A methionine, flanked along one helix by a valine and an isoleucine, marked the binding site on the ethyl tert-butyl ether degradation protein EthD from Stenotrophomonas chelatiphaga. An 85-residue minibinder against this target was varied, and each design was compared with the parent sequence, meaning the best one up to that point. All structures and binding effects were computed, not measured.

Target sequence: MLVSYAGRLGDRFDREYYMTRHIPMVEEAWMPLGLQSTDVLFSANGDQEIAAVCLCKFKTEGAMHAALSAPETVAIMSDIERFTDIAPTRRILAGP

Starting binder sequence: NRPKSLAEVLEEMIEEIKKTGDASKVYKEKQKDMGEFFANFTDDEEFTKENLKLFGELVEELEKGDNKKAIELAEKLIKNLKESQ

Predicted structure:
Amino acid sequence: MLVSYAGRLGDRFDREYYMTRHIPMVEEAWMPLGLQSTDVLFSANGDQEIAAVCLCKFKTEGAMHAALSAPETVAIMSDIERFTDIAPTRRILAGP
Amino acid sequence: NRPKSLAEVLEEMIEEIKKTGDASKVYKEKQKDMGEFFANFTDDEEFTKENLKLFGELVEELEKGDNKKAIELAEKLIKNLKESQ
Repeated sequence: MLVSYAGRLGDRFDREYYMTRHIPMVEEAWMPLGLQSTDVLFSANGDQEIAAVCLCKFKTEGAMHAALSAPETVAIMSDIERFTDIAPTRRILAGP
Repeated sequence: NRPKSLAEVLEEMIEEIKKTGDASKVYKEKQKDMGEFFANFTDDEEFTKENLKLFGELVEELEKGDNKKAIELAEKLIKNLKESQ
């Protein structure tokens, strides 16, 4: 699952909070439910259409769906306003 | 079975808060229904910047157990969600 924050220069995105608070929250909530890794990338410069992405790898598609529907996901979604005003988007991607 | 919309979950939550007087307990009971909404969330949902902020504030007041503020924020979010449809 690829999570994207489509943003522009001047949009609020607190990178330090994301890496030190939000990502650990996601890992704590979803690793017991089959999350295997989170790989975060930020825009290399300020005029790109992406502020941040996170590639969230799950053991199976079923584990991904179970994690997204878990009660812990409410806390994850409610935390977003702490670091950004950008609404996230999701893309479901298959590996080779 | 169709998953409940966020507006439907919030309406149920308001009624339970009014009956029980315990917003934090009702929040814990409704977390699964909210999680199921997010599992079916798509990019064509209008979860605007305003609604994202309202949702974060609502969860904060629910966790604190502030019944009045939680109901006020939930009603505002419900109105916004229904207006986007």

The binder began with its second and third helices against the target helix carrying Val74, Met77 and Ile80, and the loop between them reached the target strand bearing Arg90 and Arg91. All changes were made in the binder.

The first design was Gln31Asp + Leu52Asn + Glu60Met. Gln31, in the second helix, had rested on target Pro71, while in the third helix Leu52 lay against target Ile80 and Glu60 formed a salt bridge with target Arg82. Once these changes were introduced, predicted binding became much weaker, and no reliable pose emerged. Losing a nonpolar contact and a charge pair could each have contributed.

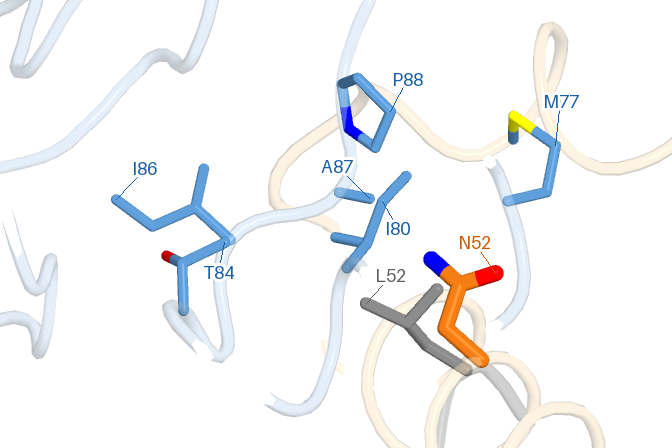
Leu52Asn overlaid on the parent pose near target Met77, Ile80 and Pro88, with the old side chain gray, the new one orange and target residues blue. The close-ups each come from a single predicted structure, whose polar contacts are dashed; a bond that most other predictions lack is treated as absent in the text.

Phe38Ala + Phe55Trp altered an aromatic residue on each contacting helix. Phe38 had covered target Met77 and hydrogen-bonded through the backbone to Arg90, and Phe55 had spanned target Val74, Met77 and Ser78. The pair rendered the binder less potent in the prediction, with its placement uncertain. Alanine may have left Met77 uncovered, or tryptophan may have been too large.

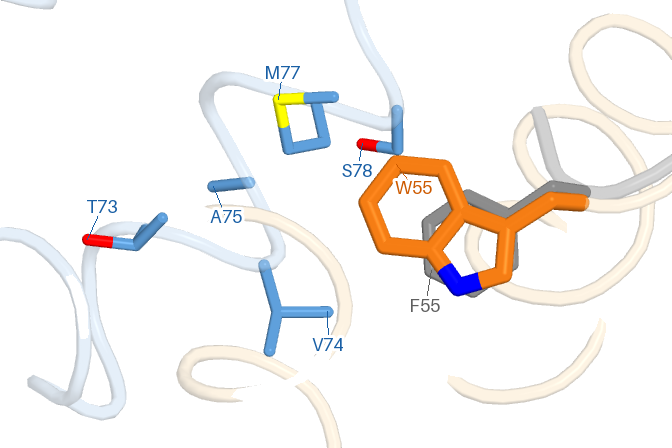
Phe55Trp overlaid on the parent pose beside target Val74, Met77 and Ser78.

Gly35Lys + Gly56Ala added side chains where Gly35 had grazed target Leu68, Ser69, Ala70 and Val74, and Gly56 had grazed target Ser78 and Glu81. This binder was expected to bind far less avidly than the parent sequence. It could not be placed with confidence, possibly because the helices approached the target too closely to admit more bulk.

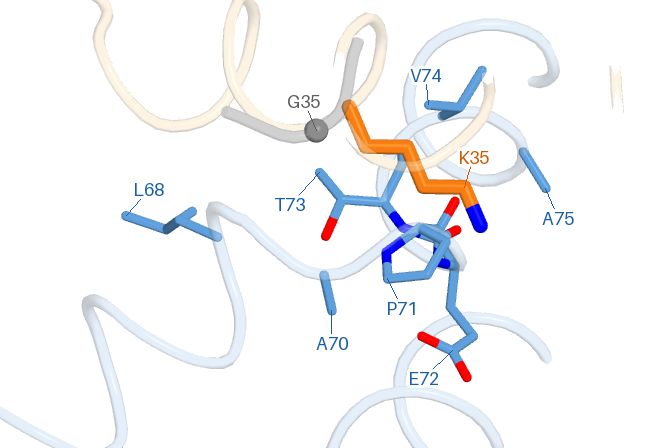
Gly35Lys overlaid on the parent pose near target Leu68, Ala70 and Val74.

Glu36Met replaced a second-helix acid that had made only glancing contact with target Ser69. The computed result was much poorer binding, without a dependable pose. So small a contact did not explain the loss.

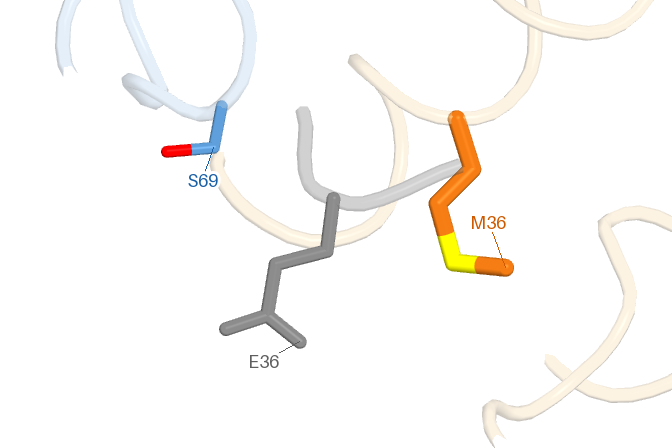
Glu36Met overlaid on the parent pose beside target Ser69.

Met34Thr changed a second-helix residue that had leaned on target Val74. The prediction was far worse, and the binding position was unresolved. Threonine is shorter, more polar and less suited to helices, so it probably could not replace methionine's nonpolar contact with the valine.

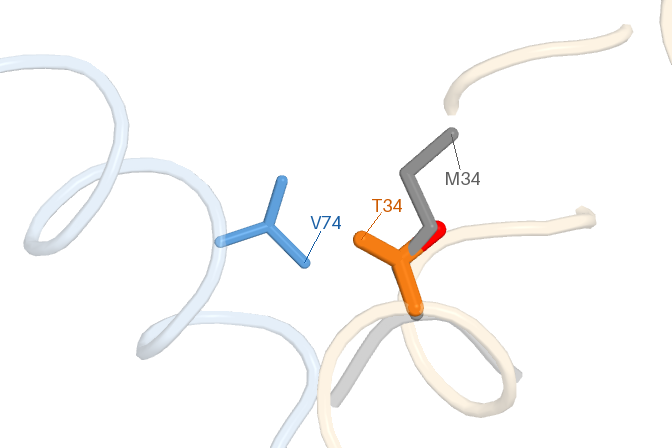
Met34Thr overlaid on the parent pose beside target Val74.

Gly35Arg + Gly56Gln returned to the glycines that skirted target Ser69 and Ser78, respectively. All told, the variant was modelled to bind much more weakly, in no well-defined orientation. Crowding was again plausible, although neither position had been varied alone.

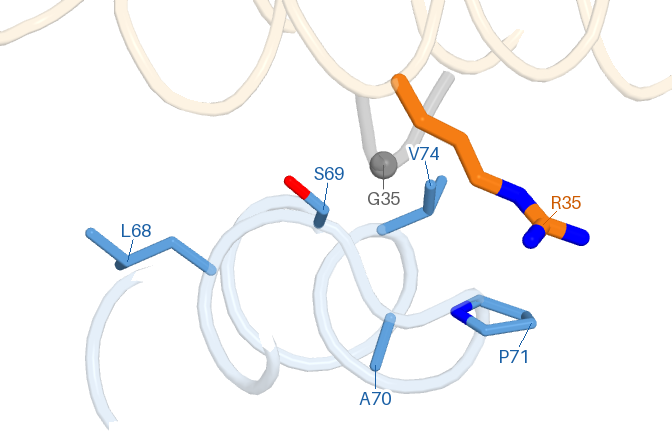
Gly35Arg near target Leu68, Ser69, Ala70 and Val74.

Glu36Arg + Phe38Asp reversed the charge near target Ser69 and put an acid in place of the ring on target Met77. With both introduced, the design became a far weaker predicted binder and had no trustworthy pose. Aspartate is a poor partner for a nonpolar surface, but replacing Glu36 could also have been responsible.

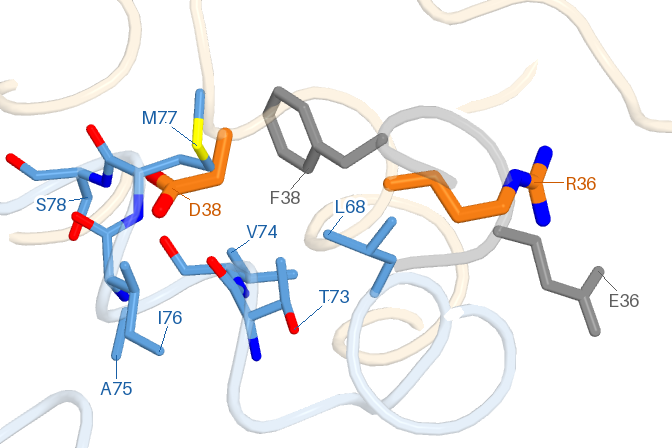
Glu36Arg + Phe38Asp overlaid on the parent pose near target Leu68, Val74 and Met77.

Glu36Lys + Leu52Ile + Val59Ile combined a charge reversal beside target Ser69 with conservative changes in the third helix, where Leu52 had met target Ile80 and Val59 had met target Ser78. The computation suggested lower potency than the parent sequence and gave no firm placement. Given the earlier designs, the loss of Glu36 was a reasonable suspect.

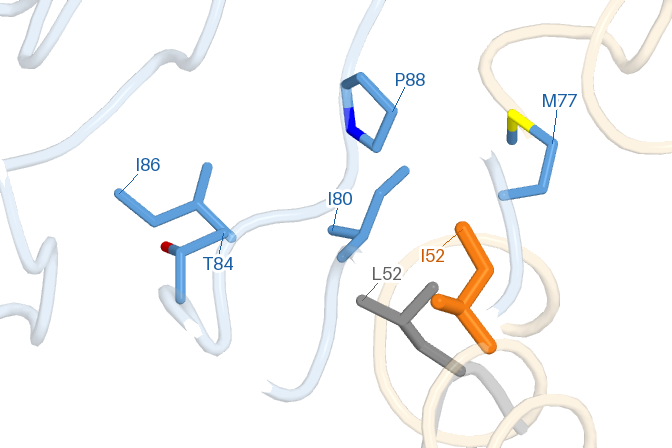
Leu52Ile overlaid on the parent pose near target Met77, Ile80 and Pro88.

Gln31Ile + Leu52Met placed new nonpolar side chains at the contacts with target Pro71 and Ile80, respectively. This binder was expected to bind less avidly, and its pose was doubtful. With no new contacts to inspect, the cause remained unclear, though nonpolar character alone was evidently insufficient.

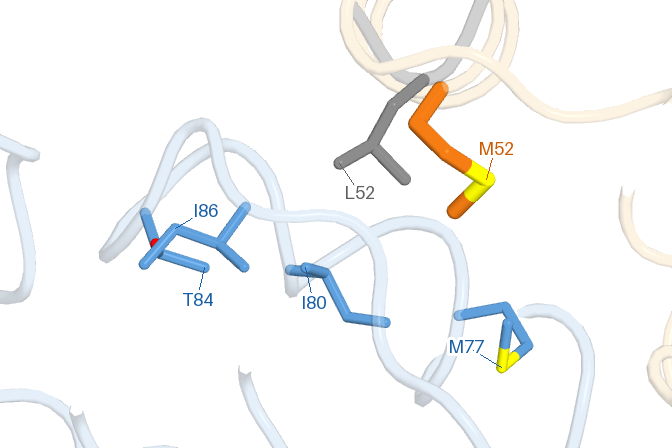
Leu52Met overlaid on the parent pose near target Met77, Ile80 and Ile86.

Glu36Tyr put an aromatic ring at the position that brushed target Ser69. The outcome was much poorer predicted binding, again with no settled pose. Every replacement of Glu36, whether nonpolar, basic or aromatic, had accompanied a loss. Its negative charge or an effect on the binder's own helix may have mattered, but its contacts offered no explanation.

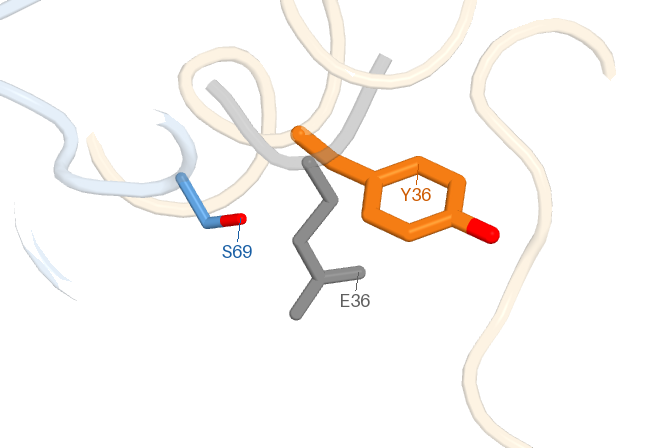
Glu36Tyr beside target Ser69.

Ala39Gly + Leu52Ile removed the second-helix methyl group that had rested on target Leu68 and Ser69, and reshaped the side chain facing target Ile80. The prediction was far better, and this design became the parent sequence. Gly39 formed a backbone-to-backbone hydrogen bond with target Leu68, and binder Glu36 gained one with target Ser69. Ile52 reached target Glu81 and Ala87 as well as Ile80. Removing the methyl probably let the backbones approach, while isoleucine may have fitted the end of the target helix better. Neither change was tested alone, and Leu52Ile had earlier appeared in a less favorable combination.

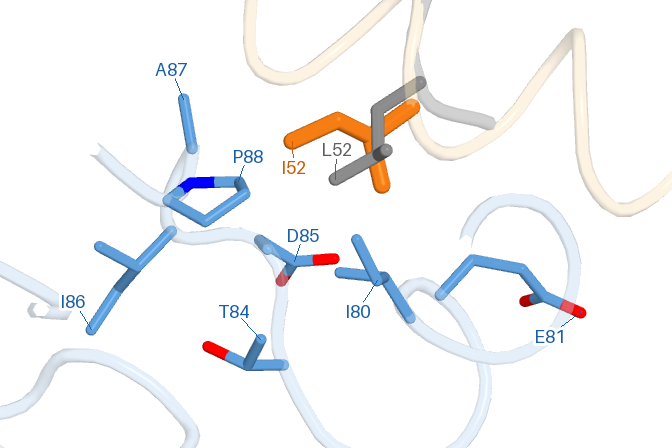
Leu52Ile among target Ile80, Glu81 and Ala87.

Ile52Leu + Phe55Tyr restored leucine at the contact with target Ile80, Glu81 and Ala87, and added a hydroxyl to the ring over target Val74, Met77 and Ser78. Taken together, the changes gave much weaker modelled binding. The binder adopted a different pose, in which Leu52 took over the patch vacated by Phe55, and Tyr55 lay against target Ser69 and hydrogen-bonded to its backbone. The hydroxyl may have been ill suited to the largely nonpolar patch, though the reversion could have shared in the shift.

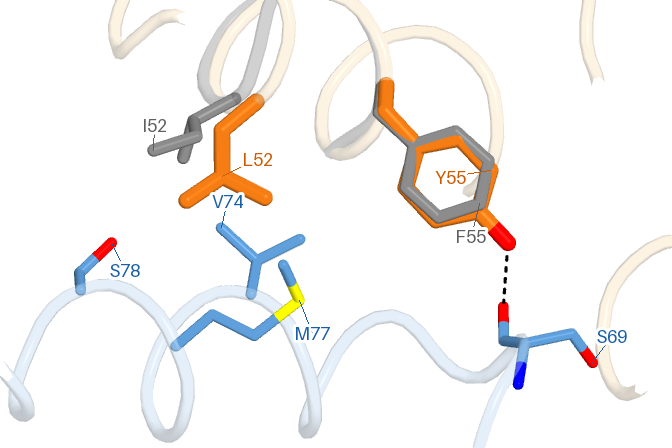
Ile52Leu + Phe55Tyr, with the old binder overlaid on the new pose, near target Ser69, Val74, Met77 and Ser78.

Gln31Leu + Phe41Met + Glu46Met changed the contact with target Pro71 and two loop residues. Phe41 had only skimmed target Arg90, and Glu46 had no persistent partner on the target. Once these were introduced, the design became a tighter predicted binder, and all were carried forward. Leu31 covered target Pro71 and Val74, Met41 made a backbone hydrogen bond with target Arg90, and Met46 settled on target Pro88. Binder Phe38 also gained contact with Val74. Broader nonpolar coverage and a better-seated loop were likely reasons, but the contributions could not be separated.

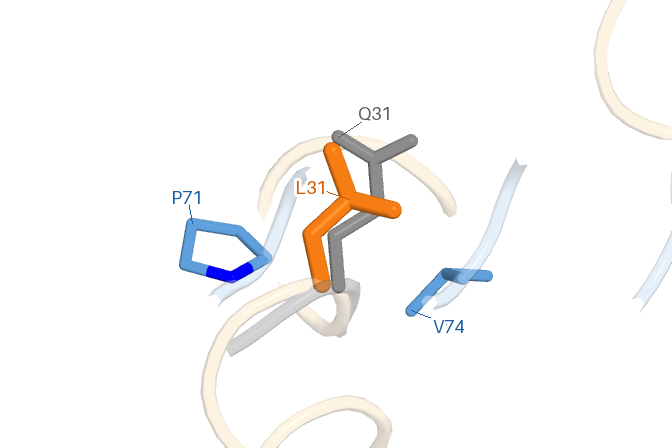
Gln31Leu beside target Pro71 and Val74.

Leu62Ala shortened a third-helix residue that had no lasting contact with the target. The change made the binder more potent in the prediction and joined the parent sequence. Ala62 also stayed clear of the target, but binder Asp43 gained packing against target Thr89 and Arg90 and a salt bridge with Arg90. The effect was presumably indirect, perhaps through an adjustment in how the binder's helices fitted together.

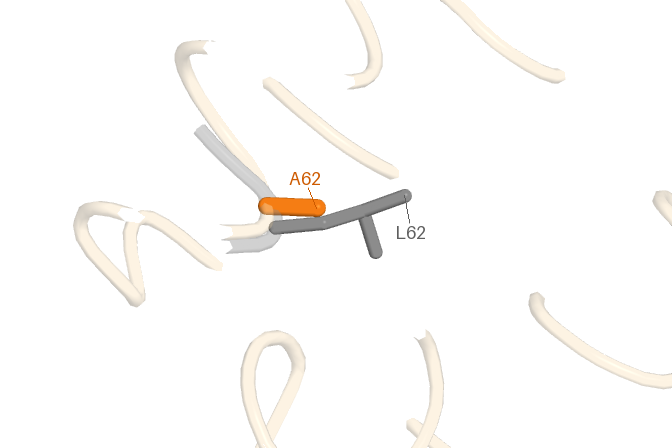
Leu62Ala, with no target residue close enough to be drawn.

Leu31Phe + Phe55Arg replaced the leucine on target Pro71 and Val74 and the ring on target Val74, Met77 and Ser78. This binder was expected to bind far less avidly than the parent sequence, and no credible pose was found. Burying a charge against valine and methionine would probably be costly, and the larger residue at position 31 may have added crowding.

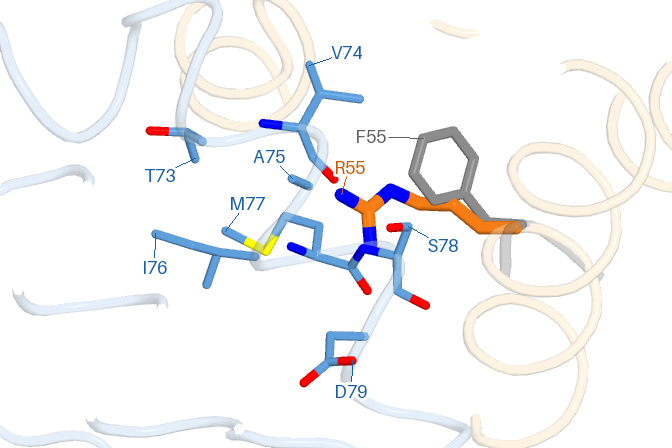
Phe55Arg overlaid on the parent pose near target Val74, Met77 and Ser78.

Met41Tyr + Lys49Glu + Val59Ala altered the loop residue hydrogen-bonded to target Arg90 and the third-helix residues lying on target Asp85 and Ser78. The net result was much poorer computed binding. Tyr41 and Ala59 kept only marginal contact with their partners, and Glu49 remained against Asp85, bringing like charges together. Binder Tyr27 lost its contact with target Val74, and binder Asp43 lost both its packing on target Thr89 and its hydrogen bond to the Arg90 backbone. Repulsion, reduced packing and a disturbed loop may all have contributed.

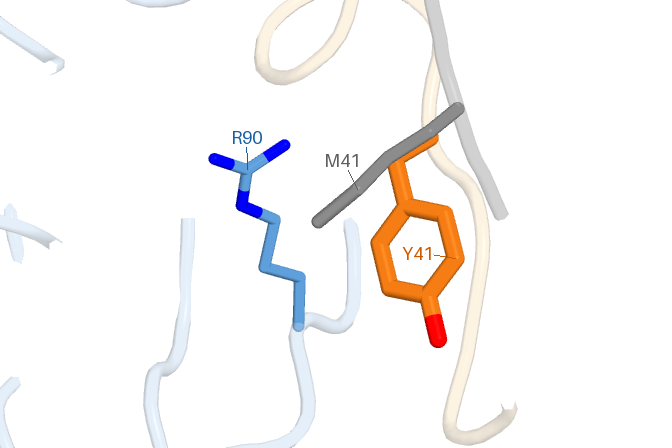
Met41Tyr beside target Arg90.

Gly35Ala + Phe47Trp enlarged the glycine near target Ser69 and Ala70 and the loop phenylalanine that had nestled against target Met77, Pro88 and Arg90. The prediction was far worse. Ala35 pressed on target Ser69 and Ala70, while Trp47 merely grazed target Ala87. The hydrogen bonds from binder Glu36, Gly39 and Asp43 to the target backbone disappeared. Either the added methyl or the larger ring may have held the binder away from the surface.

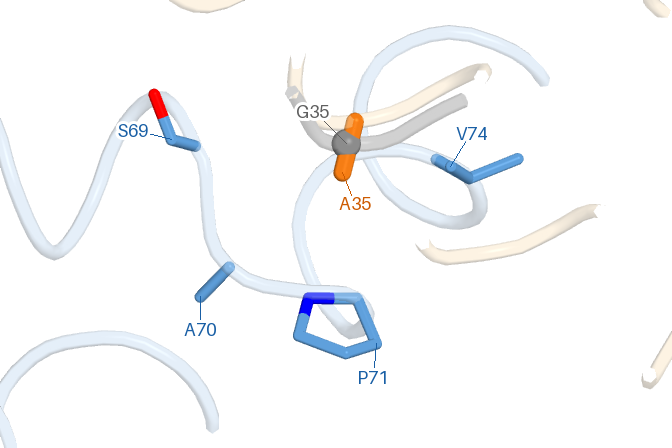
Gly35Ala near target Ser69, Ala70, Pro71 and Val74.

The best design overall carried Gln31Leu + Ala39Gly + Phe41Met + Glu46Met + Leu52Ile + Leu62Ala. It was predicted to bind far better than the starting binder, with a confidently modelled interface.

Final binder sequence: NRPKSLAEVLEEMIEEIKKTGDASKVYKEKLKDMGEFFGNMTDDEMFTKENIKLFGELVEEAEKGDNKKAIELAEKLIKNLKESQ

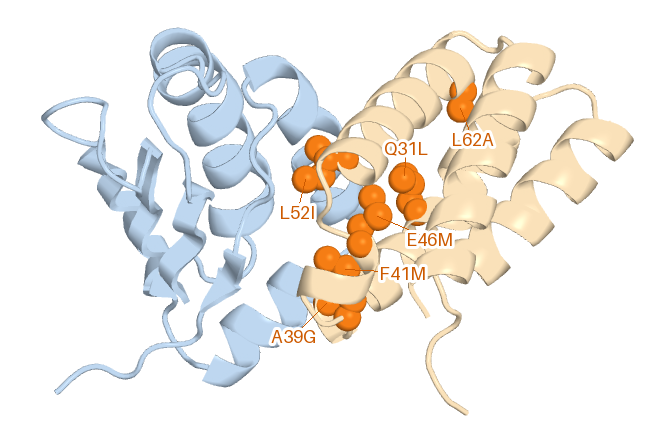
The final complex, with the target pale blue, the binder pale orange and side chains differing from the start shown as orange spheres.

The predictions favored nonpolar coverage of the target helix. Binder Tyr27, Leu31 and Met34 gathered around target Val74, Phe38 and Phe55 covered both Val74 and Met77, and Phe47 bridged Met77 and Pro88. Ile52 suited target Ile80 and Ala87, and Val59 met target Ser78. Designs that put charged residues, tyrosine or tryptophan in place of these phenylalanines fared worse, although always with other changes present.

Beside target Leu68 and Ser69, the predictions favored close backbone approach, with glycine at binder positions 35 and 39 and glutamate retained at 36. Gly56 and the smaller, noncontacting Ala62 were also part of the preferred sequence. Along the target strand, they favored Met41 in the binder loop and an acid at position 43, paired with target Arg90 and Arg91. Lys49 complemented target Asp85. Binder Glu60 ended near the like-charged target Glu81, so its original salt bridge to Arg82 appeared dispensable. The features to avoid, on these predictions, were added bulk at the glycines, replacement of Glu36, a short polar residue at position 34, charge over the Val74 and Met77 patch, and an acid facing Asp85.